Nanobody substitutions against a Peptoniphilus glutaredoxin domain-containing protein

The surface this nanobody covers on its target, a glutaredoxin domain-containing protein from Peptoniphilus, takes in a cysteine-bearing loop, the helix that follows it and a nearby strand. All structures and binding outcomes here are predicted by computation, and none is measured in a laboratory.

Target sequence: MIKLFISSLCPDCPAALDYVKKHGIKVQIIDITSSMKALKFYLKYRDRHPYFKSIKREGKVGVPLFMIDNGRRFYTLEEFSRL

Starting nanobody: QVQLQESGGGLVQAGGSLRLSCAASGSISRGNLMGWYRQAPGKEREFVAGIFRGGGAGYADSVKGRFTISRDNAKNTVYLQMNSLKPEDTAVYYCAVYDYDPYGGIIDVSQIKVYWGQGTQVTVSS

Structure prediction before any mutation:
Amino acid sequence: MIKLFISSLCPDCPAALDYVKKHGIKVQIIDITSSMKALKFYLKYRDRHPYFKSIKREGKVGVPLFMIDNGRRFYTLEEFSRL
Amino acid sequence: QVQLQESGGGLVQAGGSLRLSCAASGSISRGNLMGWYRQAPGKEREFVAGIFRGGGAGYADSVKGRFTISRDNAKNTVYLQMNSLKPEDTAVYYCAVYDYDPYGGIIDVSQIKVYWGQGTQVTVSS
Repeated sequence: MIKLFISSLCPDCPAALDYVKKHGIKVQIIDITSSMKALKFYLKYRDRHPYFKSIKREGKVGVPLFMIDNGRRFYTLEEFSRL
Repeated sequence: QVQLQESGGGLVQAGGSLRLSCAASGSISRGNLMGWYRQAPGKEREFVAGIFRGGGAGYADSVKGRFTISRDNAKNTVYLQMNSLKPEDTAVYYCAVYDYDPYGGIIDVSQIKVYWGQGTQVTVSS
């Protein structure tokens, strides 16, 4: 199962939505700026998972982000598009 | 249902500017993402720019720095200011609205309704 984390304030996120609709990618979308529930769900991974070490060090939020199988793999849009 | 009305296309010389508008009417839930796409003869339709209701705006690399997208949420209208136009920008420009409710929790992409306009021709002569 693929989840796509986005923010409605994020300039790179429109391209991610275009990509998944254009290519018929089966994803669940989570907009982390739409509710505290969505944000807390994202932060559960962002705060703990090693993938985010450099993202946190650089002060970045980390979206748009594809998550496979509840944290087994993470991809940026660029990385996901090359699969 | 939903109707999208584009306007503002036309013929312009290279280096010129145009402003496209797209008003959405009908039964739109939130219109969370509005955007512009273009299709040149013999090419696939490509993403140009998109803007969320919350203000996050993104652009294709080919138009960054030259095009600016904006929206008026009260009017359900999206705009594309196109500056420093090049002959390569010649295309039919389509407005699109991605409509979904993000506050319902996790949203399956199949629940996003996408509406398209009829297109407006932009021709940039050298």

Numbering is sequential along each chain, not by an antibody scheme. At the start, binder L33, Y37, F47, F52 and Y98 lie against the target helix, while CDR3, the third binding loop, pairs with the strand through backbone hydrogen bonds. Each variant is made from and compared with the baseline, the best design so far, and every substitution is in the binder.

Q: How does Y98N, in CDR3, affect the design?

A: It ranks worse. The tyrosine rests against target L17 and K21, whereas the shorter asparagine only grazes K21. The backbones of binder V109 and I112 also lose their hydrogen bonds to that lysine, which suggests that the ring helps hold it in place.

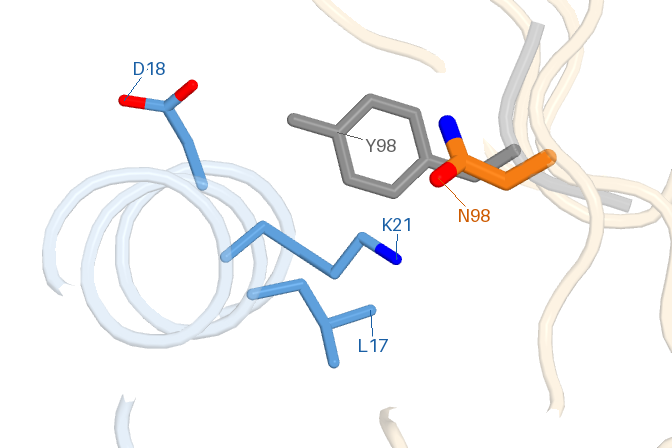
Y98N is shown with the old side chain in gray, the new one in orange, and target L17, D18 and K21 in blue. Only one of the repeated predictions is pictured each time, with dashes for its possible hydrogen bonds; some don't hold up in repeat predictions, and the text doesn't count them.

Q: What follows from F52I, in CDR2?

A: Predicted binding is greatly reduced. Binder F52 nestles among target I6, S8, C13, P14 and L17, and with isoleucine the nanobody cannot be placed reliably. Both side chains are hydrophobic, so this largely nonpolar patch probably depends on the shape and reach of the phenyl ring.

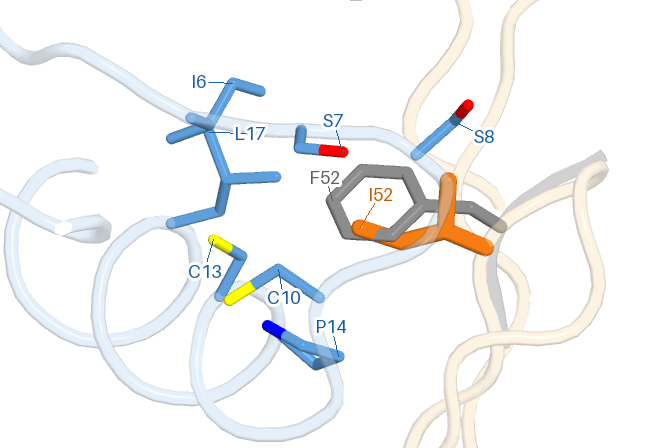
F52I is shown with target I6, S8, C13, P14, L17 and their neighbors.

Q: Where does the CDR2 variant A57V stand?

A: It scores below the baseline. Alanine lightly touches target P11 and P14, and valine keeps only the touch on P11. Elsewhere, binder E44 gains a salt bridge to target K22, but binder F47 loses its packing against target D18. The branched side chain may shift how the nanobody sits on the helix.

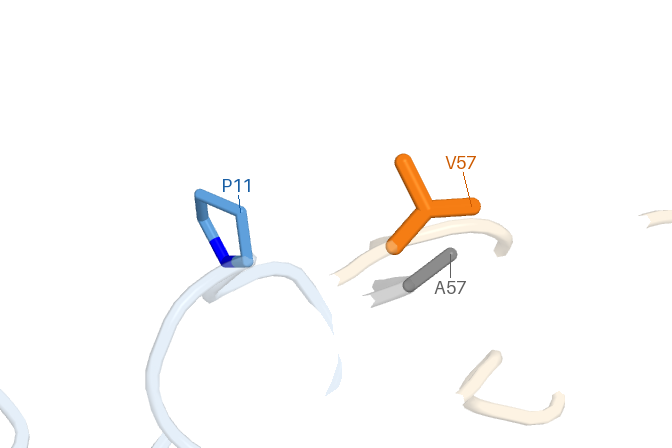
A57V is shown beside target P11.

Q: What happens with Y98R?

A: The modelled interface deteriorates sharply. Where tyrosine lies against target L17 and K21, arginine yields no dependable model of the complex. Its length is apparently no substitute for an aromatic face, and its positive charge may be unwelcome beside the lysine.

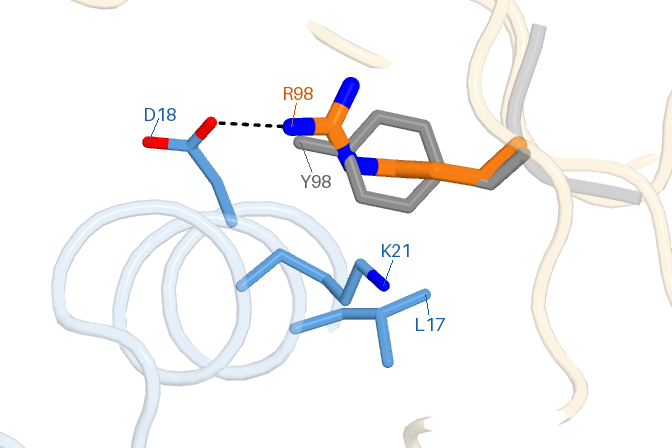
Y98R is shown with target L17, D18 and K21.

Q: How does G55N, in CDR2, compare with the baseline?

A: Predicted binding is essentially unchanged, and the substitution is not kept. Glycine and asparagine both just brush target S8, so the added amide seems to be tolerated without finding a useful partner.

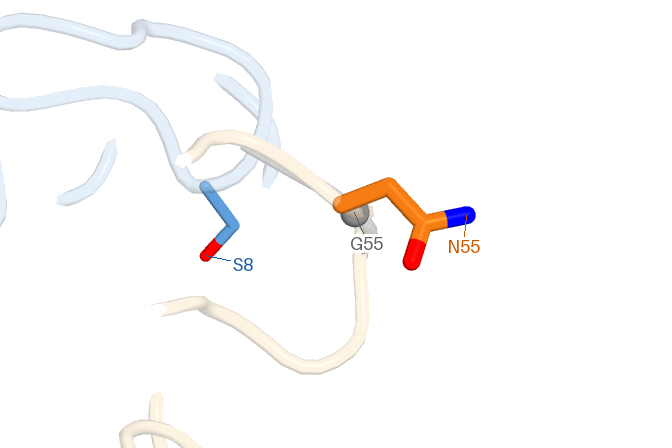
G55N is shown next to target S8.

Q: What does D108Y do in CDR3?

A: It ranks about the same, so aspartate stays. The aspartate makes only glancing contact with target V27, while tyrosine lies against target Q28 and hydrogen bonds to it. The contacts do not explain why these additions bring no predicted gain.

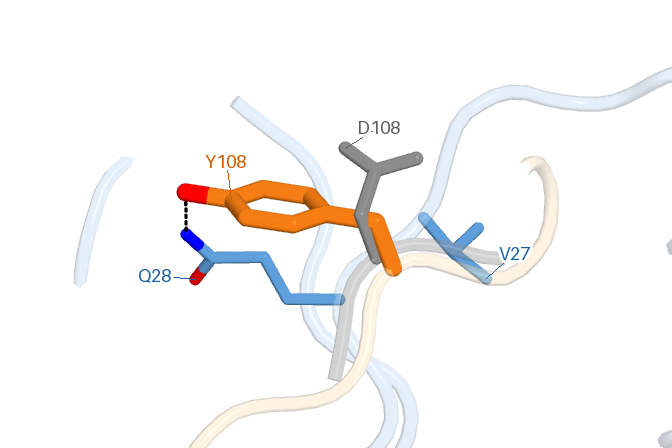
D108Y is shown with target V27 and Q28.

Q: How does G56R+Y98S, spanning CDR2 and CDR3, fare?

A: The pair is expected to reduce affinity. Binder G56 has a backbone hydrogen bond with target S8, which arginine trades for packing on target L9 and a bond to its backbone. Serine at binder position 98 loses the contacts with target L17 and K21.

Elsewhere, the backbone of binder R45 bonds to target K22, and binder Y100 bonds to target D31 and meets target I6, which binder F52 no longer covers. Losing the tyrosine is a plausible cost, given the other substitutions at 98, but the share due to G56R is unknown.

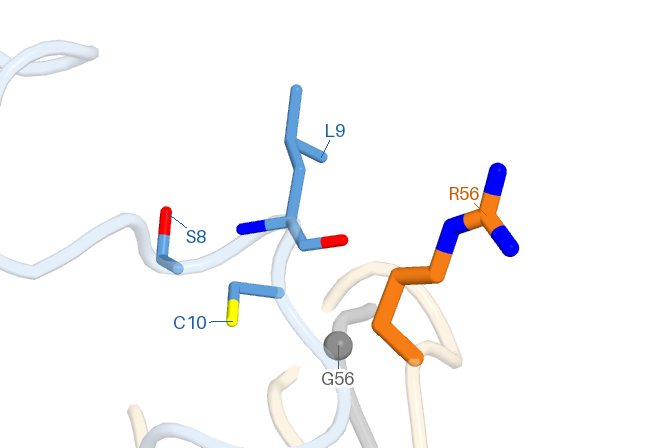
G56R is shown with target S8, L9 and C10.

Q: What is the effect of P102L+I107V, both in CDR3?

A: The variant ranks better and replaces the starting design as the baseline. Proline contacts target S34 through packing and a backbone hydrogen bond, while leucine has no lasting contact in this model. Valine keeps the backbone pairing that isoleucine makes with target I29 and also packs against that residue. A snugger fit along the strand could be responsible, as could a loop freed from proline's rigidity, but neither substitution is tested alone.

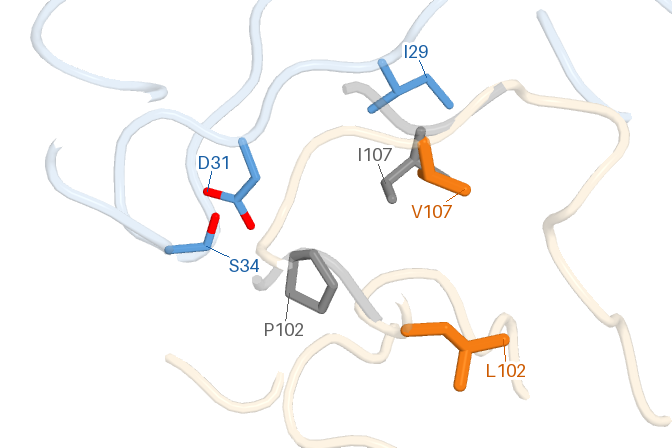
P102L+I107V is shown with target I29, D31 and S34.

Q: How does the design respond to V114I, late in CDR3?

A: Predicted binding is improved, and isoleucine is carried forward. Both valine and isoleucine lean on target K21. Lysine has a long hydrocarbon stem beneath its charged tip, and the extra carbon of isoleucine may cover that stem more fully.

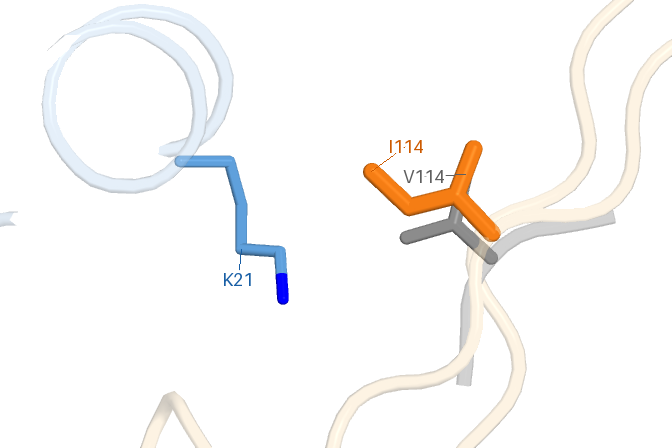
V114I is shown beside target K21.

Q: What comes of G105P+I106L, at adjacent CDR3 positions?

A: It scores far below the baseline. Glycine's backbone hydrogen bond with target D31 gives way to proline contacts with target K37 and A38. Binder residue 106 stays on target I30 but exchanges target Q28 for K3. Binder F47 also comes off target P14, binder V109 stops packing against target I29, and binder G104 loses its bond to target S35.

Proline restricts the backbone and has no amide hydrogen to donate, so it may disrupt the strand pairing, although this variant cannot separate the two substitutions.

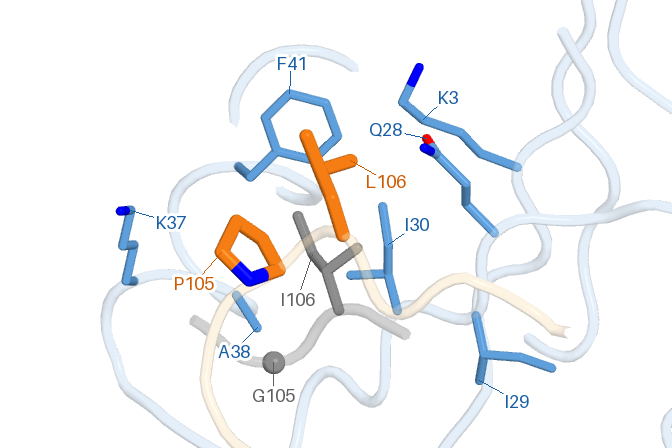
G105P+I106L is shown with target K3, Q28, I30, K37 and A38, with the old binder laid onto the new pose.

Q: How does G50E, in CDR2, rank?

A: It ranks far worse. Glycine just reaches target P14, and with glutamate no trustworthy binding arrangement emerges. There may be too little room for a side chain here, and a negative charge could be repelled by target D18 nearby.

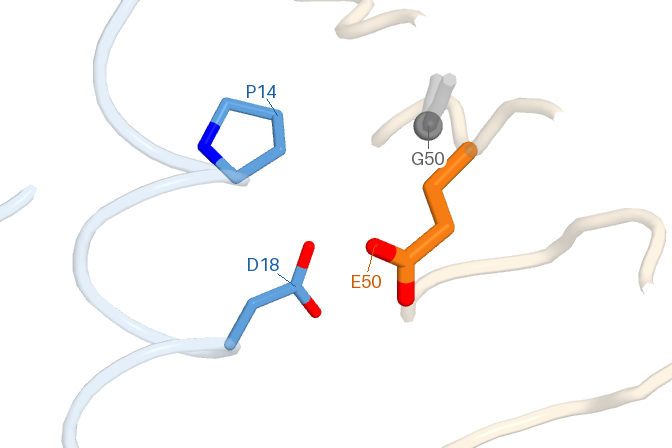
G50E is shown with target P14 and D18.

Q: What does F52Y do to the interface?

A: It is expected to reduce affinity substantially. Tyrosine retains contact with target S8, C13 and P14 and adds a hydrogen bond to the backbone of C13, but loses phenylalanine's packing against target I6 and L17. Accommodating the hydroxyl probably draws the ring away from these hydrophobic partners, at a cost the new bond does not repay.

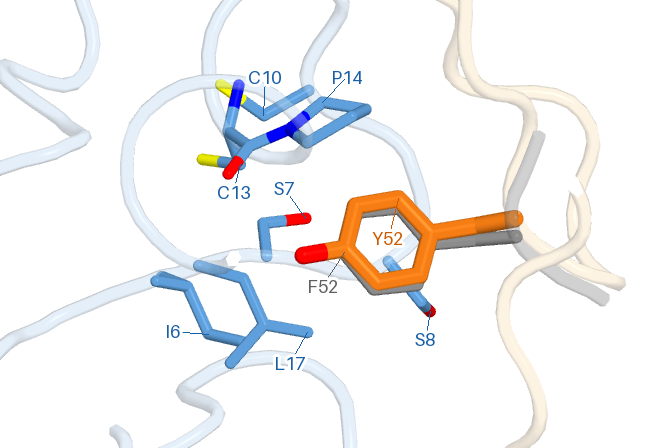
F52Y is shown among target residues including I6, S8, C13, P14 and L17.

Q: What is the outcome of A57L?

A: The modelled interface deteriorates markedly. Alanine's faint contacts with target P11 and P14 spread, with leucine, to target C10 and D12, but all remain faint. Binder Y98 gains a hydrogen bond to target D18, and binder I112 gains packing on target K21. These contacts do not account for the decline, though together with A57V the result suggests that this position suits a small residue.

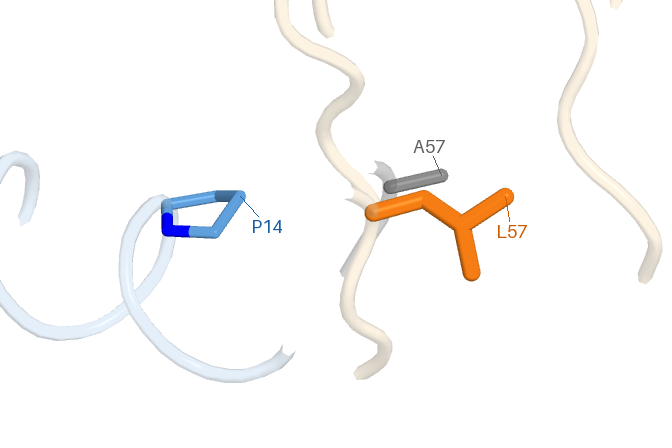
A57L is shown beside target P14.

Q: Where does G31Y, in CDR1, leave the design?

A: It scores above the baseline and is retained. Glycine has no consistent contact with the target, and tyrosine only skims target S34. So light a touch hardly explains the gain, and an effect on the shape of the binder's own loops is only a possibility.

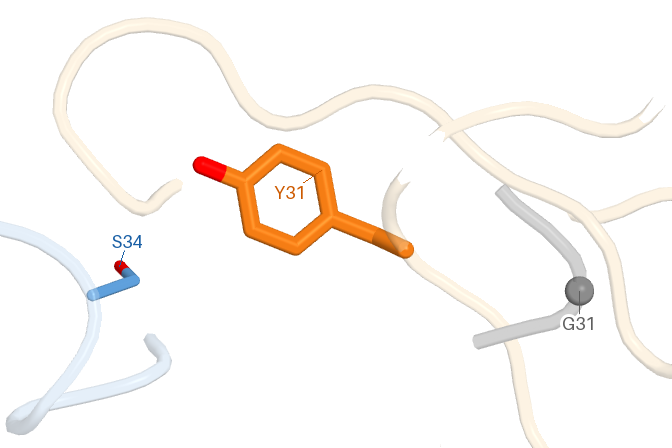
G31Y is shown near target S34, with the old binder overlaid on the new pose.

Q: How does I106L fare by itself?

A: Predicted binding is reduced. Leucine sits against target Q28 and I30, as isoleucine does, but the backbone of binder G104 loses its hydrogen bond to target S35. The same bond disappears in G105P+I106L, so isoleucine's branching close to the backbone may help keep this stretch of CDR3 in position.

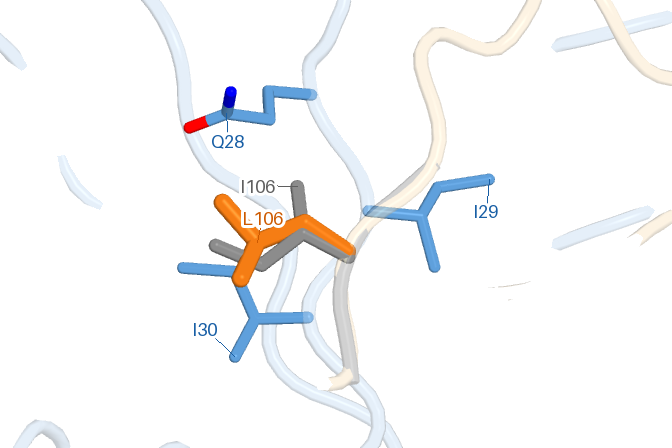
I106L is shown with target Q28, I29 and I30.

Q: What results from G54L, in CDR2?

A: It scores about level with the baseline and is not adopted. Leucine turns glycine's marginal contacts with target S8 and L9 into fuller packing. As with D108Y, more contact does not translate into a better prediction.

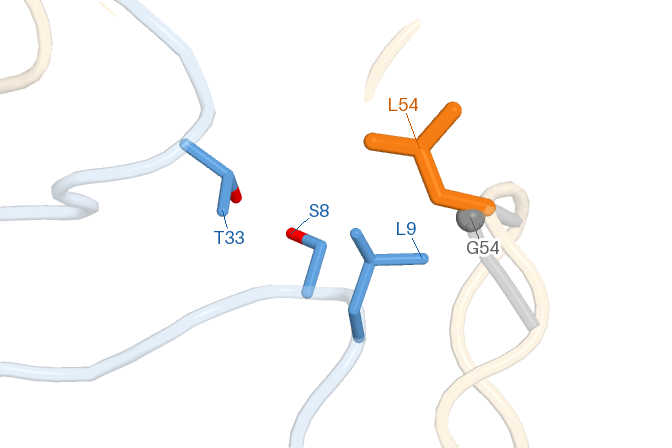
G54L is shown with target S8, L9 and T33.

Q: How does the CDR3 pair Y98R+G105Y compare?

A: It ranks far worse. In the baseline, binder Y98 covers target L17 and K21, and binder G105 pairs with the backbone of target D31. The variant's placement is too uncertain to assign new contacts. Y98R alone has a similar effect on an earlier baseline and could be sufficient here, so little can be concluded about G105Y.

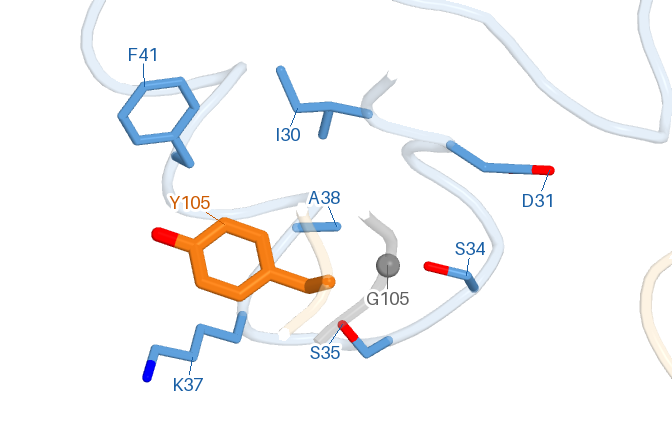
G105Y is shown with target residues including I30, D31, S35, K37 and A38.

The best design overall is G31Y+P102L+I107V+V114I. It ranks far better than the starting nanobody, and its interface is predicted with confidence. In this model binder L102 rests against target D31, a contact not seen consistently when the leucine first appears.

Final nanobody: QVQLQESGGGLVQAGGSLRLSCAASGSISRYNLMGWYRQAPGKEREFVAGIFRGGGAGYADSVKGRFTISRDNAKNTVYLQMNSLKPEDTAVYYCAVYDYDLYGGIVDVSQIKIYWGQGTQVTVSS

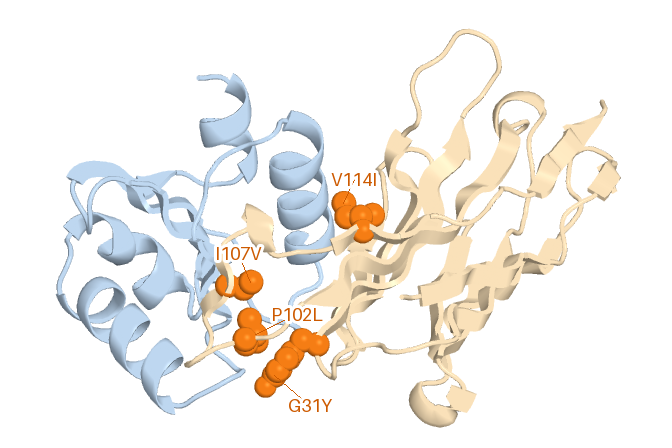
The whole final complex is shown with the target in pale blue, the binder in pale orange and the side chains that differ from the start as orange spheres.

On the target helix, the predictions favor well-fitted aromatic and nonpolar side chains. These are phenylalanine at binder position 52, against target C13, P14, L17 and neighboring I6, and tyrosine at 98, across target L17 and K21, with isoleucine at 114 also meeting the lysine. Binder L33, Y37 and F47 complete this face, although they are never varied.

Along the target strand, the predictions favor intact backbone pairing of binder G105, V107 and V109 with target D31, I29 and V27, respectively. Isoleucine is preferred to leucine at binder position 106, and L102 with V107 is supported as a pair. Tyrosine is favored at binder position 31, for reasons the contacts leave unclear.

The predictions argue against glutamate at binder position 50, larger aliphatic residues at 57, isoleucine or tyrosine at 52, and trading the ring at 98 for a small polar or positively charged side chain. Extra contacts from positions 54 and 108 bring no clear benefit, so the modelled interface appears to depend more on a close fit to the helix and strand than on added contact around them.